Researcher: What is the target?

Modeller: It is a group-specific protein from Sporosarcina, possibly just one domain of it, and the binder is an antibody Fv. Every structure and every change in binding here comes from a model's prediction, and none is measured.

Researcher: The target sequence is MIEIAIDRNQIEEMAREAIREKLKAIDQEVYFMDSKQVLKYVNMSWNSFNTHILNDPNFHAAIRLGNKWLFDKKELDQYLADFFIAVRDVGGDIQKYTKR

The starting Fv is VH: DVQLQESGPSLVKPSQTLSLTCSVTGDDFSTGFWSWIRKFPGNRLEYMGYVGPGGDTTYNPSLKSRISITRDTSKNQYYLDLNSVTTEDTATYYCANTTKGYWGQGTLVTVSA VL: DIVLTQSPATLSVTPGNSVSLSCRASQSVLKYLHWYQQKSHESPRLLIKYASTRQSGIPSRFRGRGRGTRFRLSINSVETEDFGMYFCQQLFSRTFTFGGGTKLEIK

Folding the sequences together gives this model.
Amino acid sequence: MIEIAIDRNQIEEMAREAIREKLKAIDQEVYFMDSKQVLKYVNMSWNSFNTHILNDPNFHAAIRLGNKWLFDKKELDQYLADFFIAVRDVGGDIQKYTKR
Amino acid sequence: DVQLQESGPSLVKPSQTLSLTCSVTGDDFSTGFWSWIRKFPGNRLEYMGYVGPGGDTTYNPSLKSRISITRDTSKNQYYLDLNSVTTEDTATYYCANTTKGYWGQGTLVTVSA
Amino acid sequence: DIVLTQSPATLSVTPGNSVSLSCRASQSVLKYLHWYQQKSHESPRLLIKYASTRQSGIPSRFRGRGRGTRFRLSINSVETEDFGMYFCQQLFSRTFTFGGGTKLEIK
């Protein structure tokens, strides 16, 4: 196994550049959100989001960059549609959904 | 490339503890759900449980208090302990991460006196 | 636990013909269902993830469909390398259970 030692600031800068390149190539329709943007968007606390969404095995919209999270909005929206259906099917009981 | 490789004994006596190791290269435990799965004679697959990103575990209720899945992040390994085995625990054991699509080659463990 | 019932248990087919394999879940798993192929002495090979998305490198003759409790895997124009066991797996509940399998064999 080849290990590459990359400091967290370098990882964050690499991710920002990749985001800029995607935005240039895609006429501003696809973008990433940071943790603050996601929490406002879903109207959840971090602890609730972490417990019920981020730690769901089927949630793939997140990229971990050092101590920061970035989220693909298109993938997040696709997940959320199914998430709302699943929580509604258990009567809005988000704790029951998470323990499924 | 990510590789998972099982290691451990191929023969275990009834009432003993079956202990297996999965060595992971090319990924780490910061994400993902790192699982043990077994295939019985007759081609039945059983999901045994996982250890998740924060070290939390989930186990198949059919295995109840007999199973323990642990990890050692410094060695990039995770482990299966299955207590009080019987001949019915004879199976091929896989380490796997099925949400990421990774499987080990599998190791046959026979439980016999 | 969510039970997955696969049918038929065995399916005999002449190469070149098409088949459809069934997986039923005891409760809704939304789209969180994978299909695997397993040949003798090999590890399972992921074919279809999340009901309908082919894994990279999987031939287009494999197609998955379904949502909720009813899922199907179609194999158009079966080739000789397609014979073996096929399993479904749900990833909705945290015990990611498997179906009992369908054996695809040469007629």
């Amino acid at each position: 196994m080849i290990e590459i030692a990359i400091d967290r600031n370098q990882i964050e800068e690499m991710a920002r550049e990749a985001i800029r390149e995607k935005l240039k190539a895609i006429d501003q329709e696809v973008y990433f959100m940071d943790s603050k943007q996601v929490l406002k968007y879903v109207n959840m606390s971090w602890n609730s989001f972490n417990t019920h969404i981020l730690n769901d095995p089927n949630f793939h919209a997140a990229i971990r960059l050092g101590n920061k999270w970035l989220f693909d909005k298109k993938e997040l929206d696709q997940y959320l549609a199914d998430f709302f259906i699943a929580v509604r099917d258990v009567g809005g009981d988000i704790q029951k959904y998470t323990k499924r | 490339d990510v590789q998972l490789q099982e290691s451990g004994p191929s023969l275990v006596k009834p009432s003993q503890t079956l202990s297996l190791t999965c060595s992971v290269t090319g990924d780490d435990f910061s994400t993902g759900f790192w699982s043990w799965i077994r295939k019985f004679p007759g081609n039945r697959l059983e999901y045994m449980g996982y250890v998740g990103p924060g070290g939390d575990t989930t186990y198949n209720p059919s295995l109840k208090s007999r199973i323990s899945i642990t990890r050692d992040t410094s060695k990039n390994q995770y482990y299966l302990d299955l207590n009080s085995v019987t001949t019915e625990d004879t199976a091929t054991y896989y380490c796997a991460n099925t949400t990421k699509g990774y499987w080990g080659q599998g190791t046959l463990v026979t439980v016999s006196a | 636990d969510i039970v997955l019932t696969q049918s038929p248990a065995t399916l005999s087919v002449t190469p070149g013909n098409s088949v459809s394999l069934s997986c039923r879940a005891s409760q809704s798993v939304l789209k969180y269902l994978h299909w695997y192929q397993q040949k003798s002495h090999e590890s399972p090979r992921l074919l279809i993830k999340y009901a309908s998305t082919r894994q990279s490198g999987i031939p287009s003759r494999f197609r998955g469909r379904g949502r909720g409790t009813r899922f199907r895997l179609s194999i158009n124009s079966v080739e000789t390398e397609d014979f073996g066991m096929y399993f479904c797996q749900q990833l909705f509940s945290r015990t990611f259970t498997f179906g009992g399998g369908t054996k695809l064999e040469i007629k």

Where does it sit?

Modeller: It covers the target's N55 to H60 stretch, mostly loop, and reaches helical D82 and A86 and terminal R100. HC and LC mark the antibody's heavy and light chains, and unmarked residues are the target's. Numbering is sequential along each chain.

Researcher: LC L91, in CDR-L3, makes a backbone hydrogen bond to N58. Could LC L91->R cost the binder some grip?

Modeller: Yes, the predicted grip loosens. The backbone bond survives, but HC T99 loses its packing against P57, as does LC Y50 against N58. A long, charged side chain probably disturbs these neighbours. The starting design remains the baseline.

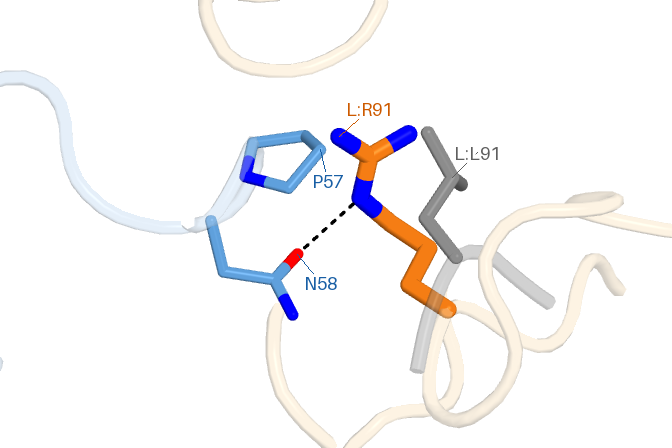
LC L91->R beside target P57 and N58, with the old side chain gray, the new one orange and target residues blue. In every panel, a dashed line is a polar contact in that particular model; some don't hold up in repeat predictions, and the text doesn't count them.

Researcher: LC Y32 rests against N58, LC Y50 packs and hydrogen-bonds with N58 and H60, and LC S93 grazes R100. How do LC Y32->S, Y50->K and S93->D affect the bound state?

Modeller: It is predicted to be greatly destabilised, and the model finds no reliable placement for the variant. Removing both aromatic rings around N58 is a plausible cause, though the three substitutions cannot be separated.

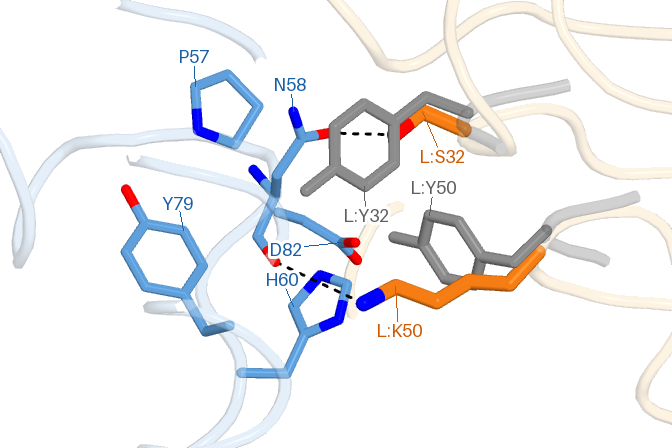
LC Y50->K and Y32->S with target P57, N58, H60 and D82.

Researcher: HC T99 lies against P57, LC K31 forms a salt bridge with D82, and LC R94 hydrogen-bonds to the backbone at N55, T98 and R100. Would HC T99->G with LC K31->R and R94->Y mature affinity?

Modeller: No, predicted affinity erodes. Arginine preserves the salt bridge, but glycine only brushes H60, and tyrosine only brushes R100. The lost packing and backbone bonds probably outweigh any relief from removing a positive charge near R100.

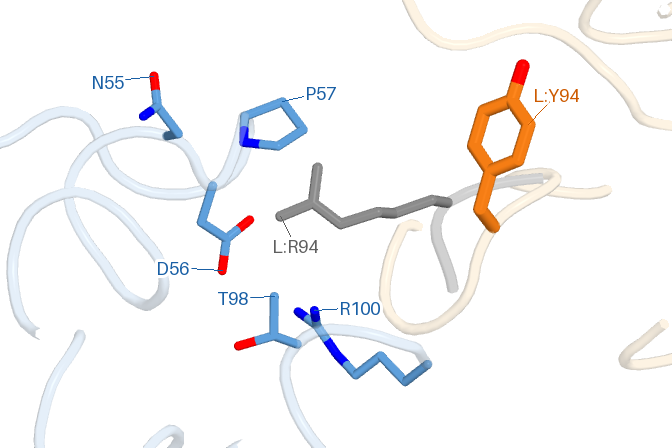
LC R94->Y with target N55, P57, T98 and R100.

Researcher: Take HC T99 on P57, LC Y50 on N58 and H60, and LC S93 near R100. Are HC T99->S, LC Y50->L and LC S93->I likely to strengthen binding?

Modeller: No, the prediction is weaker binding. Serine meets H60 instead of P57, isoleucine settles against R100, and leucine finds no lasting contact. Leucine lacks tyrosine's flat ring and hydroxyl, which may explain part of the loss.

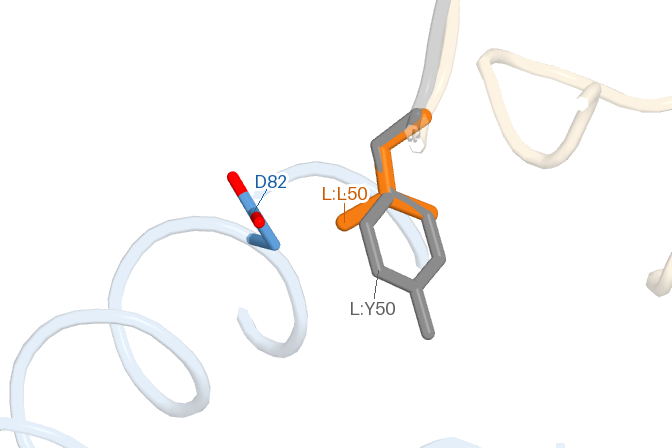
LC Y50->L near target D82, with the old binder laid onto the new pose.

Researcher: HC F33, in CDR-H1, covers N55, D56 and P57. Could HC F33->D cost grip, together with HC T99->G at P57 and LC Y50->H at N58 and H60?

Modeller: Yes, the modelled grip loosens sharply, and no trustworthy pose emerges. Three supports for one loop change at once, and the new aspartate might also repel D56.

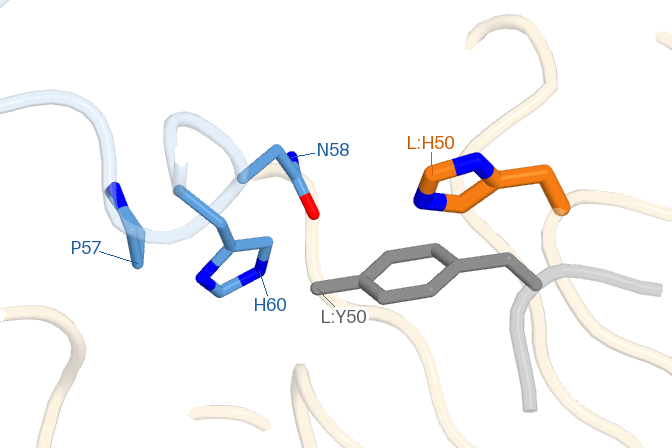
LC Y50->H with target P57, N58 and H60.

Researcher: HC G26 has no consistent contact, LC L30 leans on A86, and LC R94 bonds to the target backbone. What do HC G26->A, LC L30->A and LC R94->T do to the bound state?

Modeller: They strongly destabilise it in the prediction, leaving the pose uncertain. Threonine may be too short to replace arginine's bonds, but either alanine could contribute too.

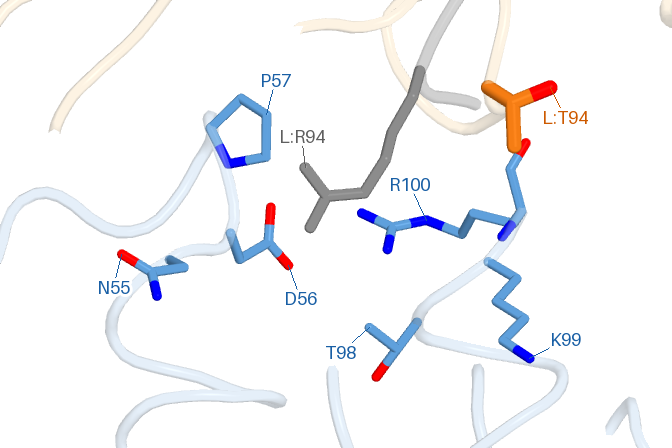
LC R94->T laid onto the baseline pose, with target N55, D56, T98 and R100.

Researcher: LC Y32 and LC Y50 both touch N58, and LC S93 skims R100. Would LC Y32->K, Y50->S and S93->G count as affinity maturation?

Modeller: No, computed affinity falls steeply, without a dependable pose. Both variants that strip out these two rings fare badly, suggesting that N58 favors aromatic neighbours, although both also change LC S93.

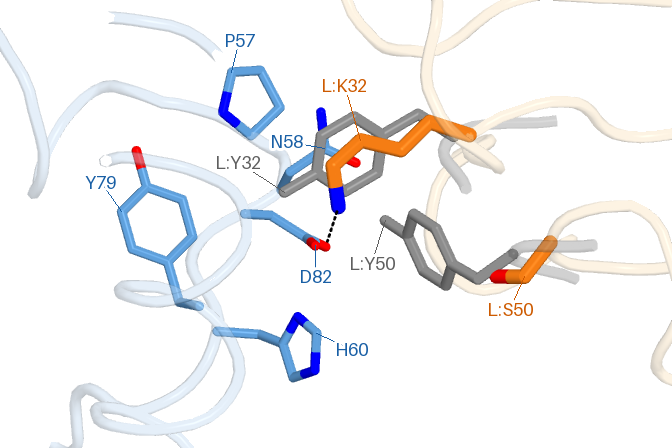
LC Y32->K and Y50->S with target P57, N58, H60 and D82.

Researcher: HC S30, in CDR-H1, makes no stable contact with the target. Is HC S30->I likely to strengthen binding?

Modeller: Yes, stronger binding is predicted, and this variant becomes the baseline. Isoleucine makes no stable contact either. Elsewhere, HC T99 gains a hydrogen bond to the P57 backbone while LC R94 loses its bond to N55. The contacts offer no clear explanation, so the effect may be indirect.

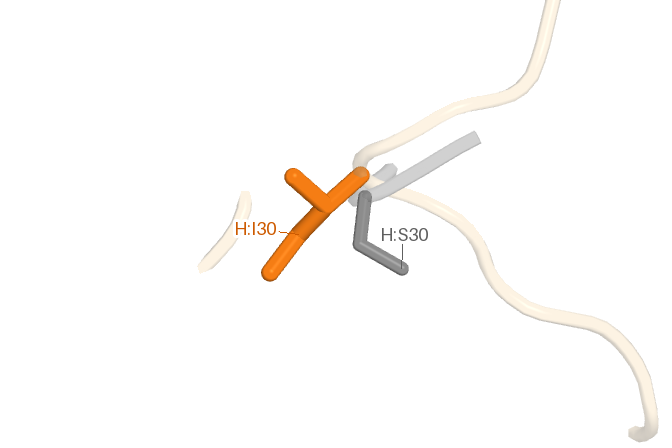
HC S30->I, with no target residue close enough to be drawn.

Researcher: HC F33 covers N55 to P57, HC D56 in CDR-H2 has no regular partner, and LC L30 now just grazes D82, I85 and A86. Could HC F33->H, HC D56->L and LC L30->M cost grip?

Modeller: No, the predicted grip tightens, and all three join the baseline. Histidine keeps the ring packing and adds hydrogen bonds to the backbone of L54 and D56. Leucine packs against N50 and T51, while methionine has no settled contact. HC I30 now reaches R64, and HC T31 reaches I63 and R64. These gains seem to outweigh light-chain losses, including the salt bridge from LC R67 to D82, but no single substitution can take the credit.

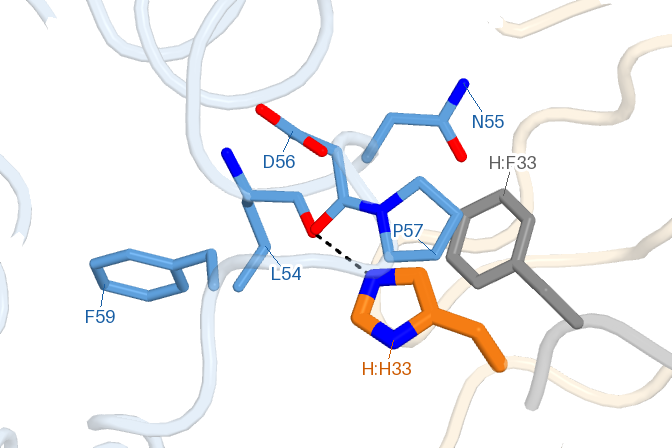
HC F33->H with target L54, N55, D56 and P57.

Researcher: HC I30 touches R64, HC L56 touches N50 and T51, and HC T99 packs against P57 and bonds to its backbone. How would you characterise the bound state with HC I30->R, L56->N and T99->V?

Modeller: It is modelled as less stable. Arginine bonds to the G66 backbone but brings like charge close to R64. Asparagine bonds to N50 and packs against N55. Valine fits against P57 and H60 but has no hydroxyl, and the hydrogen bond to P57 disappears. That loss and the repulsion may outweigh the new bonds.

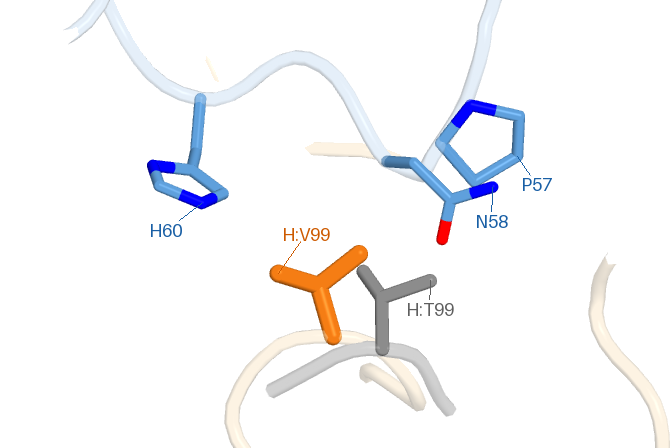
HC T99->V with target P57, N58 and H60.

Researcher: LC Y32 meets N58, and LC F92 packs against R100 with a backbone bond. LC R94 now bonds to the T51 and H52 backbone and lies against D56 and T98. Would LC Y32->F, F92->Y and R94->S mature affinity?

Modeller: No, affinity is expected to erode. Both aromatic replacements keep their contacts, whereas serine merely skims T98 and R100. Losing arginine's reach is the likeliest reason, though it is not isolated.

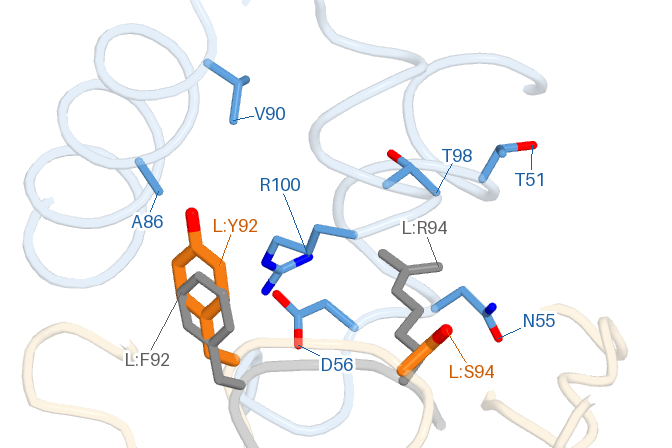
LC R94->S and F92->Y with target T51, D56, T98 and R100.

Researcher: HC G54, in CDR-H2, brushes N50 and L54. LC S93 now bonds to the R100 backbone, and LC F96 rests on P57. Are HC G54->T, LC S93->T and LC F96->I likely to strengthen binding?

Modeller: Yes, according to the prediction, and this becomes the baseline. HC T54 both packs and hydrogen-bonds with N50, LC T93 trades the bond for packing against R100, and LC I96 has no persistent contact. HC L56 shifts from T51 to N55, and LC F92 regains A86. A small polar side chain filling the space beside N50 plausibly helps, though the three changes come together.

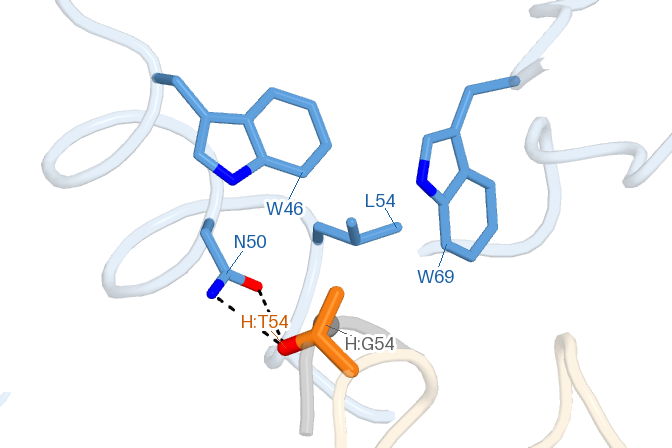
HC G54->T with target W46, N50, L54 and W69.

Researcher: HC D28 lightly touches R64, HC G52 lightly touches N55, and HC L56 packs against N50 and N55. Could HC D28->N, G52->P and L56->V cost grip?

Modeller: Yes, a great deal of predicted grip. Asparagine only grazes I63 and R64, proline presses against N55, and valine loses hold of the target. HC T54 switches its bond from N50 to N55. Proline may reshape CDR-H2, and valine may be too short.

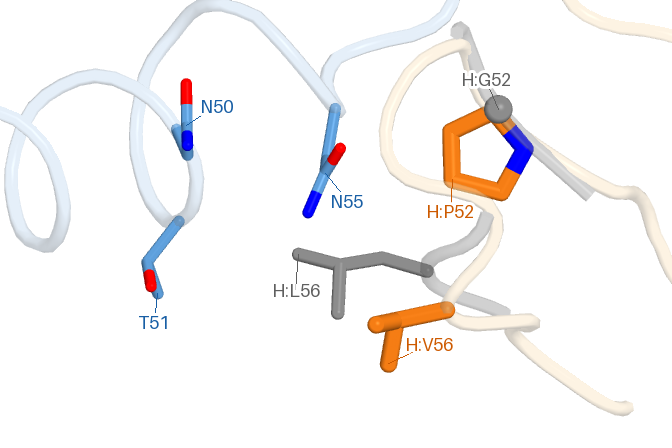
HC L56->V and G52->P with target N50, T51 and N55.

Researcher: LC Y32 now packs against N58 and D82 and bonds to D82. LC Y50 packs and bonds with N58, and LC F92 spans A86 and R100. What is the impact of LC Y32->W, Y50->R and F92->L on the bound state?

Modeller: The model has it severely destabilised. Tryptophan keeps the packing but not the D82 bond, arginine has no firm contact, and leucine only grazes Y97. Flat rings and well-placed hydroxyls appear to suit this surface better.

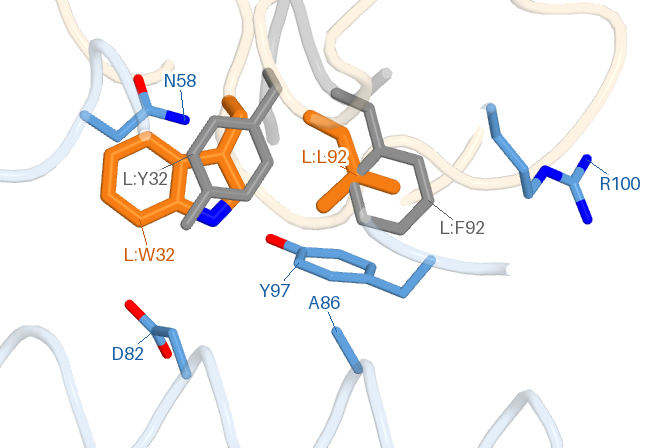
LC Y32->W and F92->L with target N58, D82, A86, Y97 and R100.

Researcher: LC T93 sits against R100. Would LC T93->R mature affinity?

Modeller: No, it lowers predicted affinity. Arginine packs against Y97 instead, LC F92 loses both its packing and its backbone bond with R100, and LC Y32 loses its bond to D82. The added bulk and positive charge probably unsettle the fit around R100.

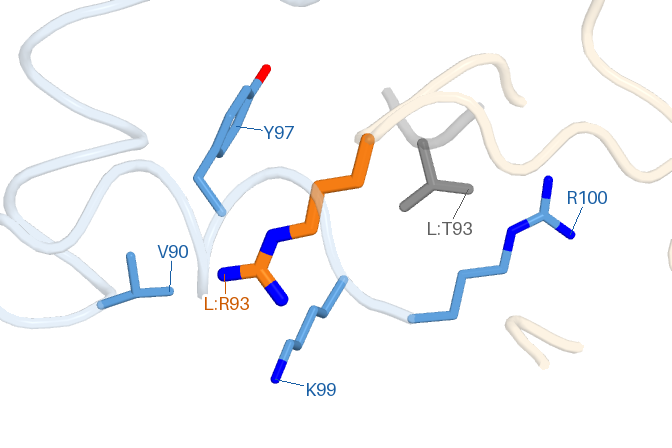
LC T93->R with target Y97, K99 and R100.

Researcher: Which design is best overall?

Modeller: The baseline carrying HC S30->I, F33->H, G54->T and D56->L with LC L30->M, S93->T and F96->I. It is predicted to bind far better than the start, with a confidently modelled interface.

Its sequence is VH: DVQLQESGPSLVKPSQTLSLTCSVTGDDFITGHWSWIRKFPGNRLEYMGYVGPTGLTTYNPSLKSRISITRDTSKNQYYLDLNSVTTEDTATYYCANTTKGYWGQGTLVTVSA VL: DIVLTQSPATLSVTPGNSVSLSCRASQSVMKYLHWYQQKSHESPRLLIKYASTRQSGIPSRFRGRGRGTRFRLSINSVETEDFGMYFCQQLFTRTITFGGGTKLEIK

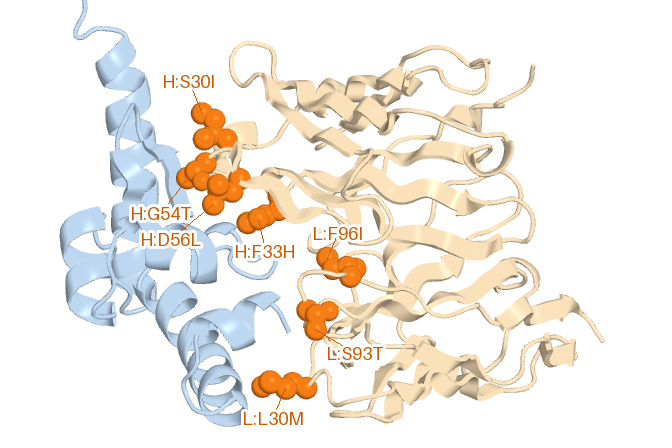
The whole final complex, with the target pale blue, the binder pale orange and side chains that differ from the start as orange spheres.

Researcher: What does this target want from a binder?

Modeller: The predictions favor enclosing the L54 to H60 stretch with side chains that both pack and hydrogen-bond: HC H33 and HC T99 around P57, HC Y50 at N55, and LC Y32 and LC Y50 around N58. Beside N50 they favor small, polar HC T54 and hydrophobic HC L56, and near R64, uncharged HC I30 and HC T31. On the light chain, LC K31 supplies a positive charge for D82, LC F92 a ring for A86 and R100, LC T93 a compact neighbour for R100, and LC R94 a long reach to the target backbone.

Arginine at LC 91 or LC 93 is disfavored even alone. Other warnings come from combined substitutions and are less certain: avoid replacing LC Y50, HC T99 or LC R94, removing the rings at LC 32 or LC 92, shortening HC L56, or placing proline at HC 52 or positive charge beside R64.